The target is a bacterial helix-turn-helix transcriptional regulator.

Target sequence: MGPTPSATGRRLYPKQQGCPIARTLDVLGDRWTVLIIRDMLIFGRTRFSEFLASLEGLSPNLLSQRLKQLEEEGIVERRLYSEHPPRMEYRLTPTGEALRPTLEALANWGITFRPR

Starting minibinder sequence: GKKGLTEEEAFEELMRAAKKFRKWLKLYRREKRKGELTSELAAIYESAAEELDDAYLDYLDAVARARQ

This is the structural model for those sequences.
């Protein structure tokens, strides 16, 4: 059974639910969530410390909240790797991986219209 | 990591570890940018990162126990 669809998840835009872009923004619609997903998709980051190092200004509390939210929505999952000592990593689920073309489009737009 | 902590205790440890990590991250980046990063500082930074990741796992475990 795959992750639960957005109908059971966070709704930032309750009066816009007929718009699929708004439904997407219910997941992605804050300044940090897209960058956390970028870190997983593009930079292969998996650990809390890696996200915190990458995203200067992001509080540990907010990062924890966002990762829990992404997990609850079926976008990311936890994986334990080692038993001695235990090591935990976040990985994108297939639903999360499906955001790759979306992030690539955002990156392409930024490359074209927001150069360094 | 520490097992059996309350959610509140584990959260406080997480915040402490994160503060320590960001302090060492700032210094690590400064010295790396200058080309003066020592193996001692790199090891301290890596240890702080590992401590933070351990504290986060402990916090997640505490939250799971509180929700049982």
């Amino acid at each position: 059974m795959g992750p639960t669809p957005s109908a059971t998840g966070r709704r930032l835009y309750p009066k816009q639910q007929g718009c699929p872009i708004a439904r997407t923004l219910d997941v992605l619609g804050d300044r940090w969530t897209v960058l956390i997903i970028r870190d997983m998709l593009i930079f292969g980051r998996t650990r809390f410390s890696e996200f915190l190092a990458s995203l200067e200004g992001l509080s540990p509390n907010l990062l924890s909240q966002r990762l829990k939210q992404l997990e609850e929505e079926g976008i990311v999952e936890r994986r334990l790797y080692s038993e001695h000592p235990p090591r935990m990593e976040y990985r994108l689920t297939p639903t999360g991986e499906a955001l790759r073309p979306t992030l690539e489009a955002l990156a392409n737009w930024g490359i074209t219209f927001r150069p360094r | 990591g520490k097992k059996g902590l309350t959610e509140e205790e584990a959260f406080e440890e997480l915040m402490r570890a994160a503060k320590k990590f960001r302090k060492w991250l700032k210094l690590y980046r400064r010295e790396k940018r200058k080309g003066e990063l020592t193996s001692e500082l790199a090891a301290i930074y890596e240890s702080a990162a590992e401590e933070l990741d351990d504290a986060y796992l402990d916090y997640l475990d505490a939250v799971a126990r509180a929700r049982q």

Every structure and binding effect here is a computer prediction, not a measurement.

## Variant 1

Binder Ala18 rests on target Pro60, while binder Asp53 touches target Arg47 and hydrogen-bonds to the backbone and side chain of target Ser49. What do Ala18Leu and Asp53Thr do together?

They are expected to hurt greatly. No reliable bound structure emerges, so crowding at Pro60 and lost hydrogen bonds are only possibilities. The starting design remains the baseline, from which variants are made until one surpasses it.

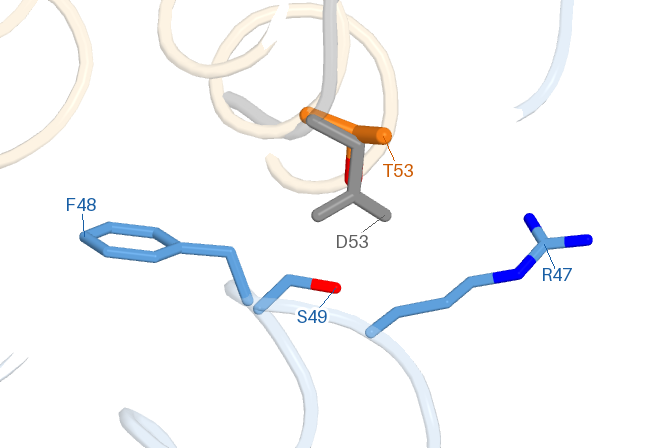
Asp53Thr is overlaid on the baseline pose, with the old side chain gray, the new one orange, and target Arg47, Phe48 and Ser49 blue. The close-ups each come from a single predicted structure, whose polar contacts are dashed; the discussion ignores those that don't recur across predictions.

## Variant 2

Binder Leu14 grazes target Phe48, and binder Asp53 bonds to target Ser49. How does Leu14Thr with Asp53Phe fare?

The pair is expected to hurt badly, and the binder's placement becomes uncertain. Phenylalanine cannot make aspartate's side-chain hydrogen bonds, though either mutation could be responsible.

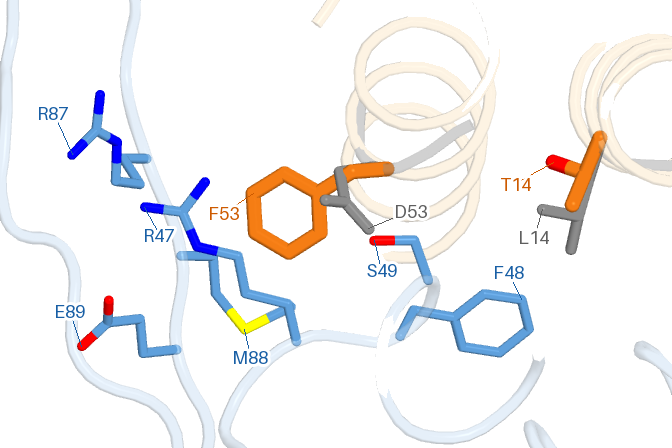
Asp53Phe and Leu14Thr are overlaid on the baseline pose near target Arg47, Phe48 and Ser49.

## Variant 3

Binder Leu60 lies against target Arg78. What follows from Leu60Gln?

This mutation alone is expected to hurt severely. No dependable pose is found, but a hydrophobic side chain may suit the arginine's carbon stem better than a polar amide does.

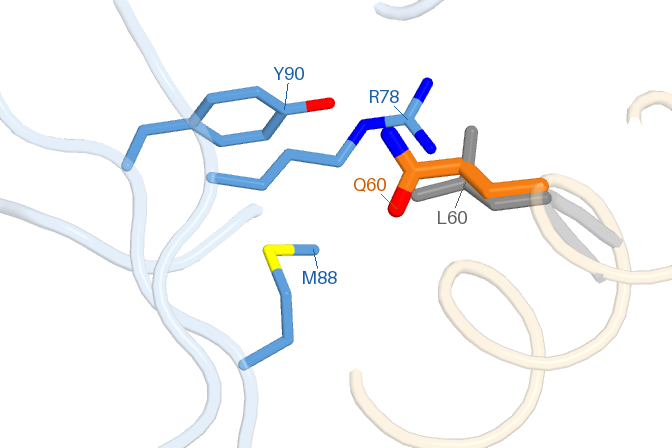
Leu60Gln is overlaid on the baseline pose beside target Arg78, Met88 and Tyr90.

## Variant 4

Binder Phe11 touches target Asn61, and binder Leu57 touches target Pro86. What about Phe11Tyr with Leu57Gln?

Little difference is expected, and the baseline stays. The binder adopts another pose, with Tyr11 hydrogen-bonding to target His84 and lying along His84, Pro85 and Pro86. Binder Gln57 has no consistent partner, so gains and losses may cancel.

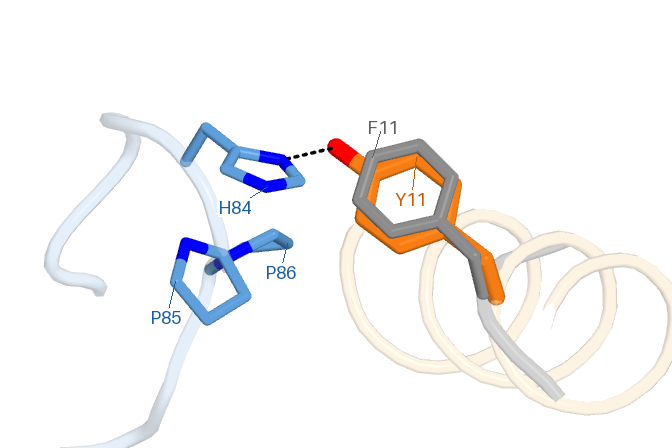
Phe11Tyr appears by target His84, Pro85 and Pro86, with the old binder overlaid on the new pose.

## Variant 5

Binder Tyr45 only brushes target Ala53, while binder Asp53 bonds to target Ser49. What do Tyr45Trp and Asp53Gln bring?

They are expected to hurt a great deal, leaving no trustworthy pose. Glutamine may lack the charge and short reach that suit this site, but the tryptophan's share is unknown.

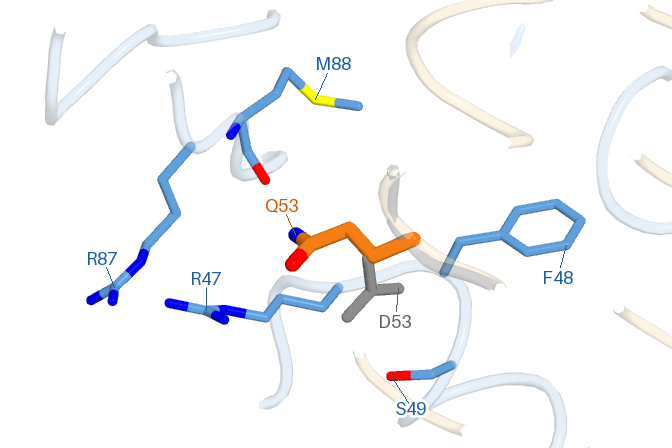
Asp53Gln is overlaid on the baseline pose near target Arg47, Phe48 and Ser49.

## Variant 6

Binder Ala49 skims target Ser49. Binder Tyr56 sits among target Phe48, Ser64, Met88 and Tyr90, hydrogen-bonding to the last. How do Ala49Ser and Tyr56Phe perform?

Small as they are, these mutations are expected to hurt greatly. The binder cannot be placed reliably. Losing the tyrosine hydroxyl may remove a needed polar contact, although the new serine could also contribute.

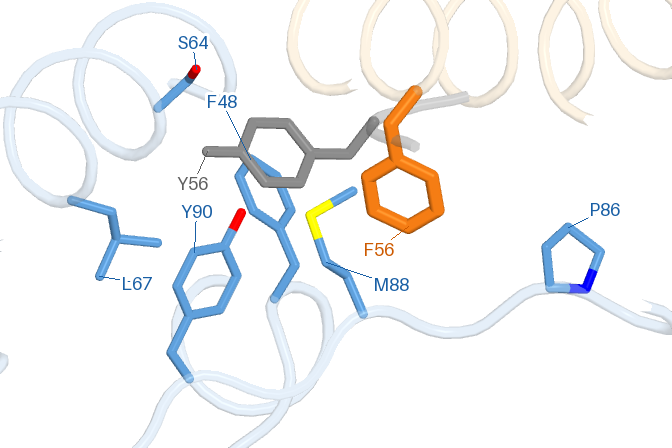
Tyr56Phe is shown among target Phe48, Ser64, Met88 and Tyr90.

## Variant 7

Binder Arg22 leans on target Leu52 and hydrogen-bonds to the target backbone at Leu52, Leu55 and Leu58. Binder Leu57 meets target Pro86. What happens with Arg22Gln and Leu57Gln?

The pair is expected to help, and both mutations enter the baseline. Gln22 still touches target Leu52 but makes none of the backbone bonds. Gln57 contacts target Met88, which binder Tyr56 lets go. These contacts do not readily explain the gain.

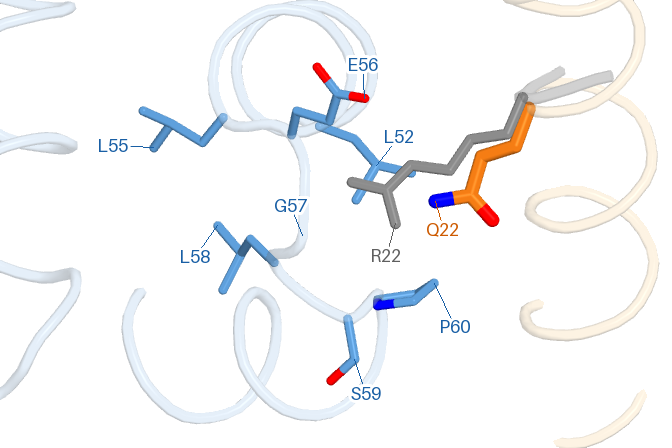
Arg22Gln is shown near target Leu52, Leu55, Leu58 and Pro60.

## Variant 8

The binder's Leu52 nestles against target Phe48 and Ser49. What is the effect of Leu52Phe?

It is expected to hurt severely. No convincing complex is predicted, perhaps because the rigid ring is too bulky for the space leucine fills.

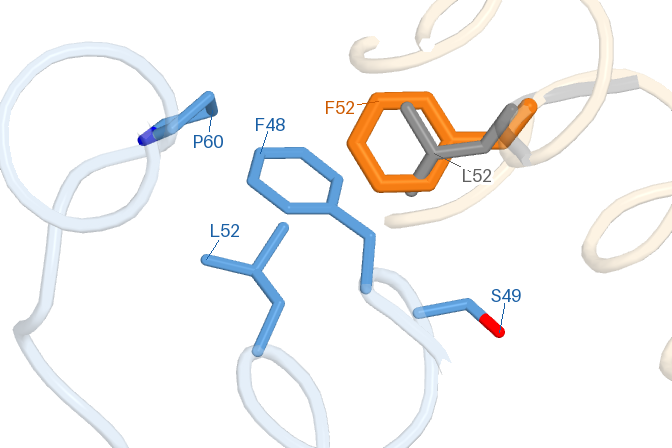
Binder Leu52Phe is shown with target Phe48, Ser49, Leu52 and Pro60.

## Variant 9

In the baseline, binder Leu14 rests on target Phe48 and binder Glu50 on target Arg87. How does Leu14Phe with Glu50Gln compare?

This combination is expected to help and becomes the baseline. Phe14 reaches target Ser64 as well as Phe48, while Gln50 stays against Arg87. The ring plausibly covers more surface, though neither mutation is tested alone.

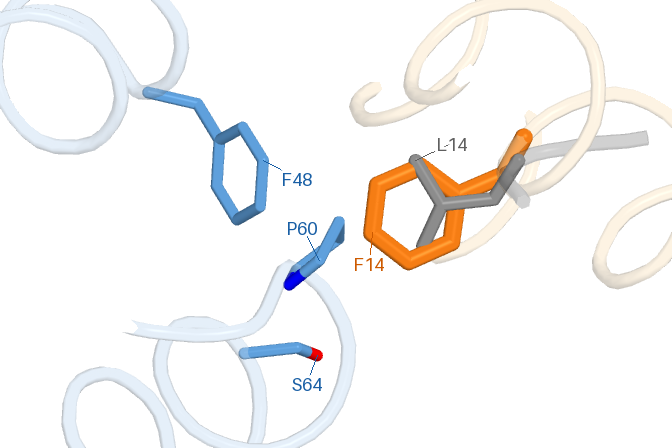
Leu14Phe is shown beside target Phe48, Pro60 and Ser64.

## Variant 10

Binder Phe21 covers target Ser49, Leu52 and Ala53. What does Phe21Glu do?

It is expected to hurt badly. Glutamate scarcely reaches those residues, and binder Met15 loses target Pro60. This largely nonpolar patch probably prefers a broad ring to a charge that is costly to bury.

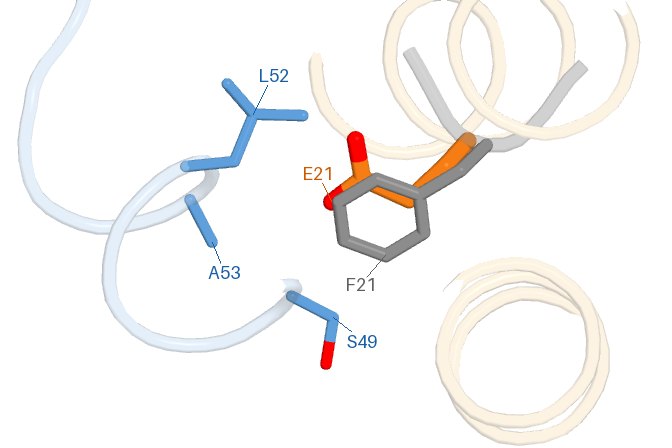
Phe21Glu is shown with target Ser49, Leu52 and Ala53.

## Variant 11

Binder Arg29 hydrogen-bonds to the backbone of target Ala53 and lies against target Glu56, forming a salt bridge. Binder Gln57 touches target Met88. What comes of Arg29Lys and Gln57Leu?

Predicted binding is about the same, so neither is kept. Lys29 preserves the hydrogen bond and salt bridge, suggesting either positive residue can serve. Leu57 spreads over target Pro86, Arg87 and Met88 without evident benefit.

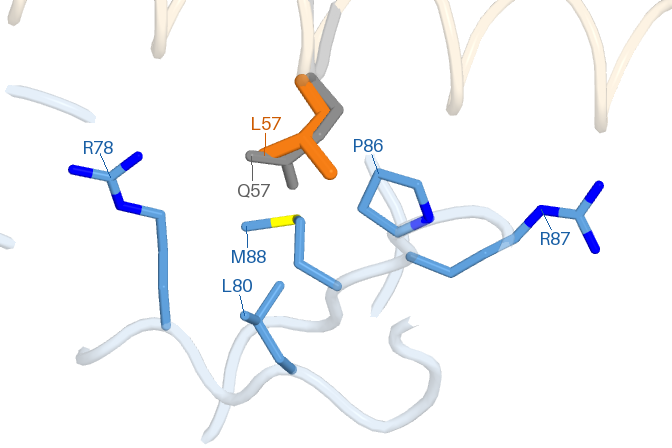
Gln57Leu is shown by target Pro86, Arg87 and Met88.

## Variant 12

Target Ser49 is grazed by binder Ala49 and hydrogen-bonded by binder Asp53. How do Ala49Gly and Asp53Glu fare?

They are expected to hurt greatly. Gly49 still grazes Ser49, while Glu53 keeps the hydrogen bonds and touches target Arg47. Binder Gln57 gains a bond to target Arg78, but target Arg87 loses its contact with binder Gln50 and its salt bridge with binder Asp54. The longer acid may shift the helix, or glycine may loosen it.

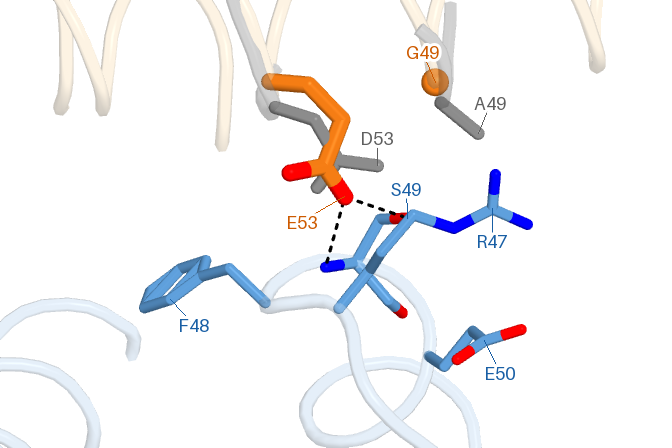
Asp53Glu and Ala49Gly are shown near target Arg47, Phe48 and Ser49.

## Variant 13

Binder Gln22 now touches target Leu52 and Pro60, and binder Gln57 touches target Met88. What if Gln22Arg and Gln57Leu restore the starting residues?

The reversal is expected to hurt. Arg22 contacts target Leu52 and bonds to the backbone of Leu58, while Leu57 covers target Pro86, Arg87 and Met88. Since swaps at binder position 57 appear in neutral variants, arginine is the likelier cause, though the contacts do not show why.

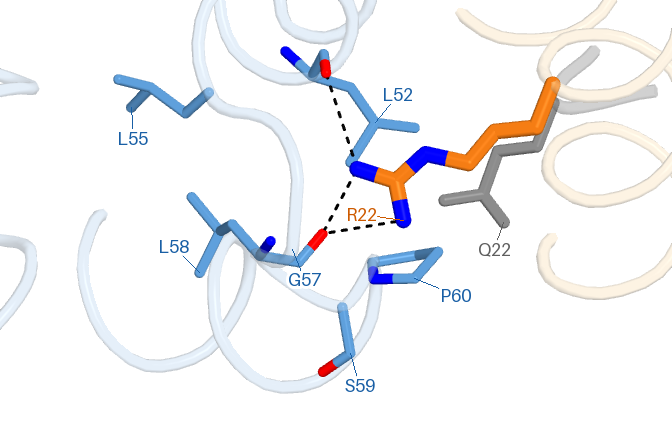
Gln22Arg is shown beside target Leu52, Leu58 and Pro60.

## Variant 14

Binder Ala18 sits on target Pro60, and binder Phe21 on target Ser49, Leu52 and Ala53. What results from Ala18Gly with Phe21Tyr?

Together they are expected to hurt. Tyr21 keeps the ring's contacts and adds a hydrogen bond to the Ser49 backbone, but Gly18 hardly reaches Pro60. Losing alanine's methyl group and helix preference may outweigh the new bond.

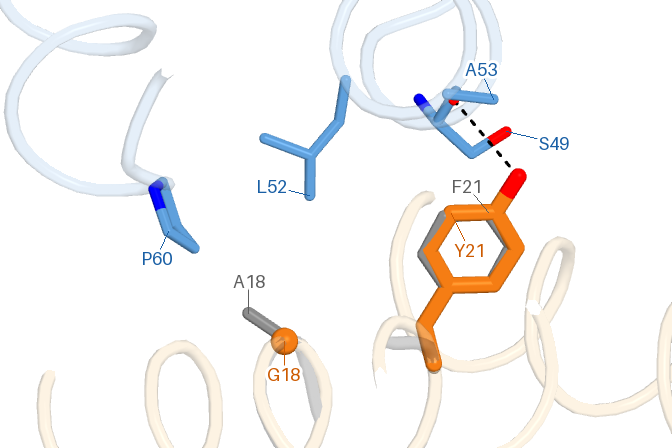
Phe21Tyr and Ala18Gly are shown with target Ser49, Leu52, Ala53 and Pro60.

## Variant 15

Binder Phe14 contacts target Phe48 and Ser64, while binder Leu52 contacts target Phe48 and Ser49. What about Phe14Val with Leu52Ile?

These are expected to hurt severely. Val14 keeps only Phe48, and Ile52 trades Ser49 for the target's Leu52, which binder Phe21 and Gln22 no longer touch. Both new side chains branch next to the backbone, which may suit these helices and their packing poorly.

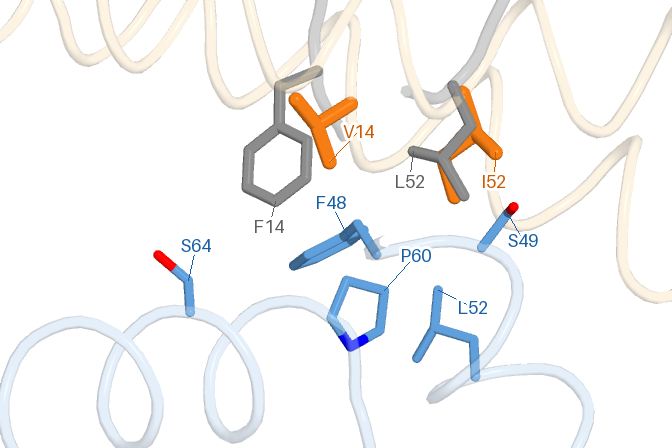
Binder Leu52Ile and Phe14Val are shown around target Phe48, Ser49, Leu52 and Ser64.

## Variant 16

Binder Leu52 lies against target Phe48 and Ser49. Binder Tyr56 touches target Phe48 and Ser64 and bonds to Tyr90. How does Leu52Phe with Tyr56Leu perform?

The pair is expected to hurt badly, and no clear pose emerges. Leu52Phe was already damaging alone, so little can be inferred about Tyr56Leu.

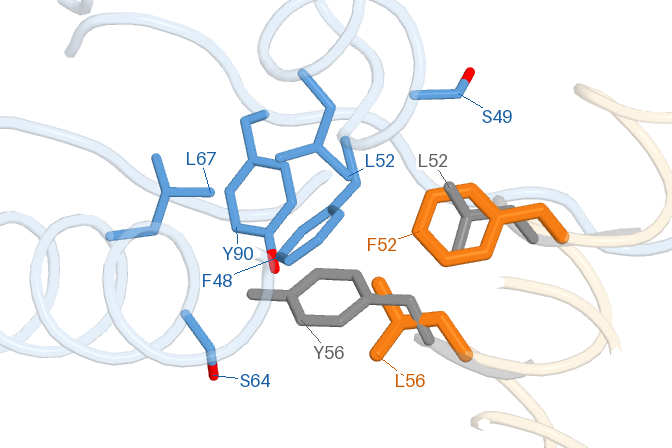
Leu52Phe and Tyr56Leu are shown near target Phe48, Ser49, Ser64 and Tyr90.

## Variant 17

Binder Gln50 rests on target Arg87, and binder Leu60 on target Arg78. What do Gln50Glu and Leu60Ile change?

They are expected to be roughly neutral, and the baseline stands. Glu50 forms a salt bridge with Arg87, as does binder Asp53 with target Arg47, while Ile60 touches target Lys68 and Arg78. Isoleucine apparently preserves the hydrophobic contact, and the salt bridges may barely repay the cost of shedding water.

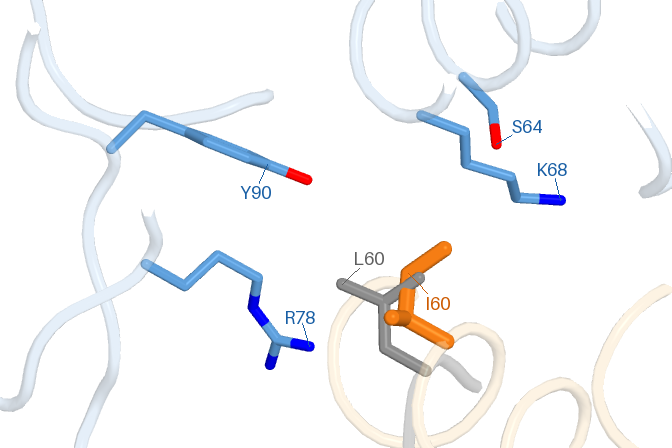
Leu60Ile is shown with target Lys68, Arg78 and Tyr90.

## Variant 18

Binder Ala49 brushes target Ser49, and binder Tyr56 contacts target Phe48, Ser64 and Tyr90. What follows from Ala49Leu and Tyr56Met?

They are expected to hurt a great deal. Leu49 gets no firmer hold on Ser49, and Met56 touches only Tyr90, without a hydrogen bond. Contacts along the binder's first helix also shift, with Phe21 losing target Ala53. The missing polar ring may matter, though the bulkier leucine could too.

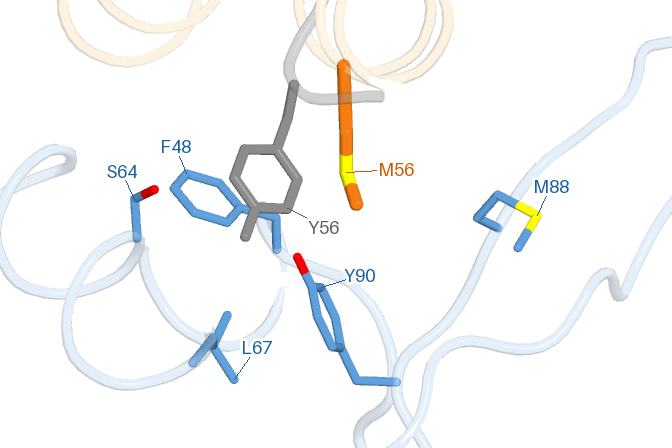
Tyr56Met is shown among target Phe48, Ser64 and Tyr90.

## Variant 19

Binder Tyr56 lies against target Phe48 and Ser64 and hydrogen-bonds to target Tyr90. What does Tyr56His do alone?

It is expected to help greatly and gives the new baseline. His56 keeps Phe48 and Ser64 but leaves Tyr90, hydrogen-bonding to Ser64 instead. Binder Met15 also gains target Asn61. The smaller ring probably fits better while offering a polar group that phenylalanine, leucine and methionine lack.

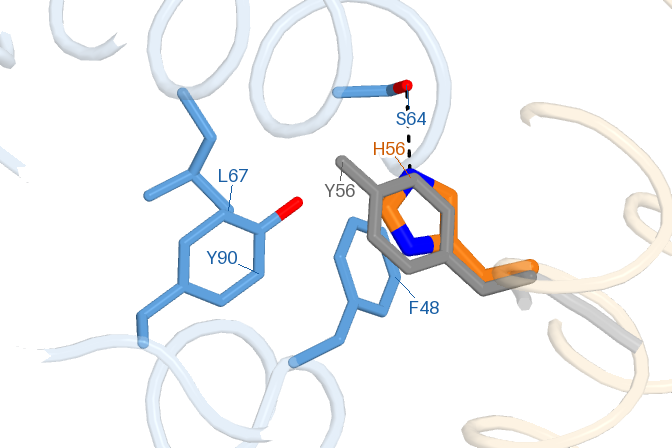
Tyr56His is shown with target Phe48, Ser64, Leu67 and Tyr90.

## What the target wants

The best design is variant 19, which carries Leu14Phe, Arg22Gln, Glu50Gln, Tyr56His and Leu57Gln. It is predicted to bind far better than the start, with a confidently modelled interface.

Final sequence: GKKGLTEEEAFEEFMRAAKKFQKWLKLYRREKRKGELTSELAAIYESAAQELDDAHQDYLDAVARARQ

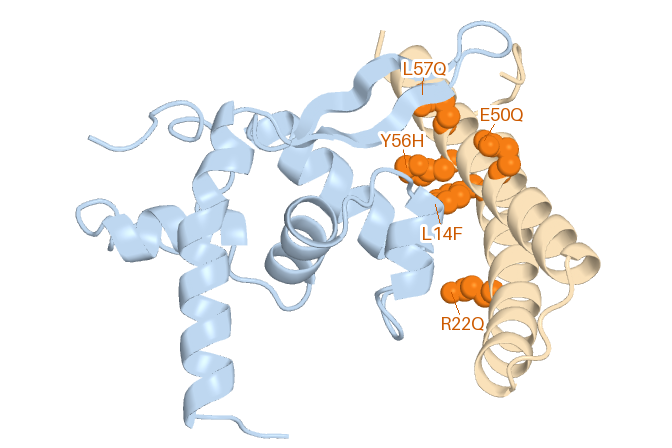
The final complex shows the target in pale blue and the binder in pale orange, with side chains that differ from the start as orange spheres.

On the binder's first helix, the predictions favor a nonpolar face: Phe14 over target Phe48, Pro60 and Ser64, Met15 and Ala18 against target Pro60, and Phe21 across target Ser49, Leu52 and Ala53. They lean toward glutamine at binder position 22 and accept arginine or lysine at 29, facing target Glu56.

On the second helix, they favor leucine at 52 against target Phe48, histidine at 56 bonding to target Ser64, and leucine or isoleucine at 60 against target Arg78. Aspartate at 53, bonding to target Ser49, also looks important, although it was only ever replaced alongside another mutation.

The predictions disfavor an acid at binder position 21, phenylalanine at 52 and glutamine at 60. Less certainly, because the evidence comes from paired mutations, they also argue against glycine at 18 or 49, threonine or valine at 14, and a purely nonpolar side chain at 56.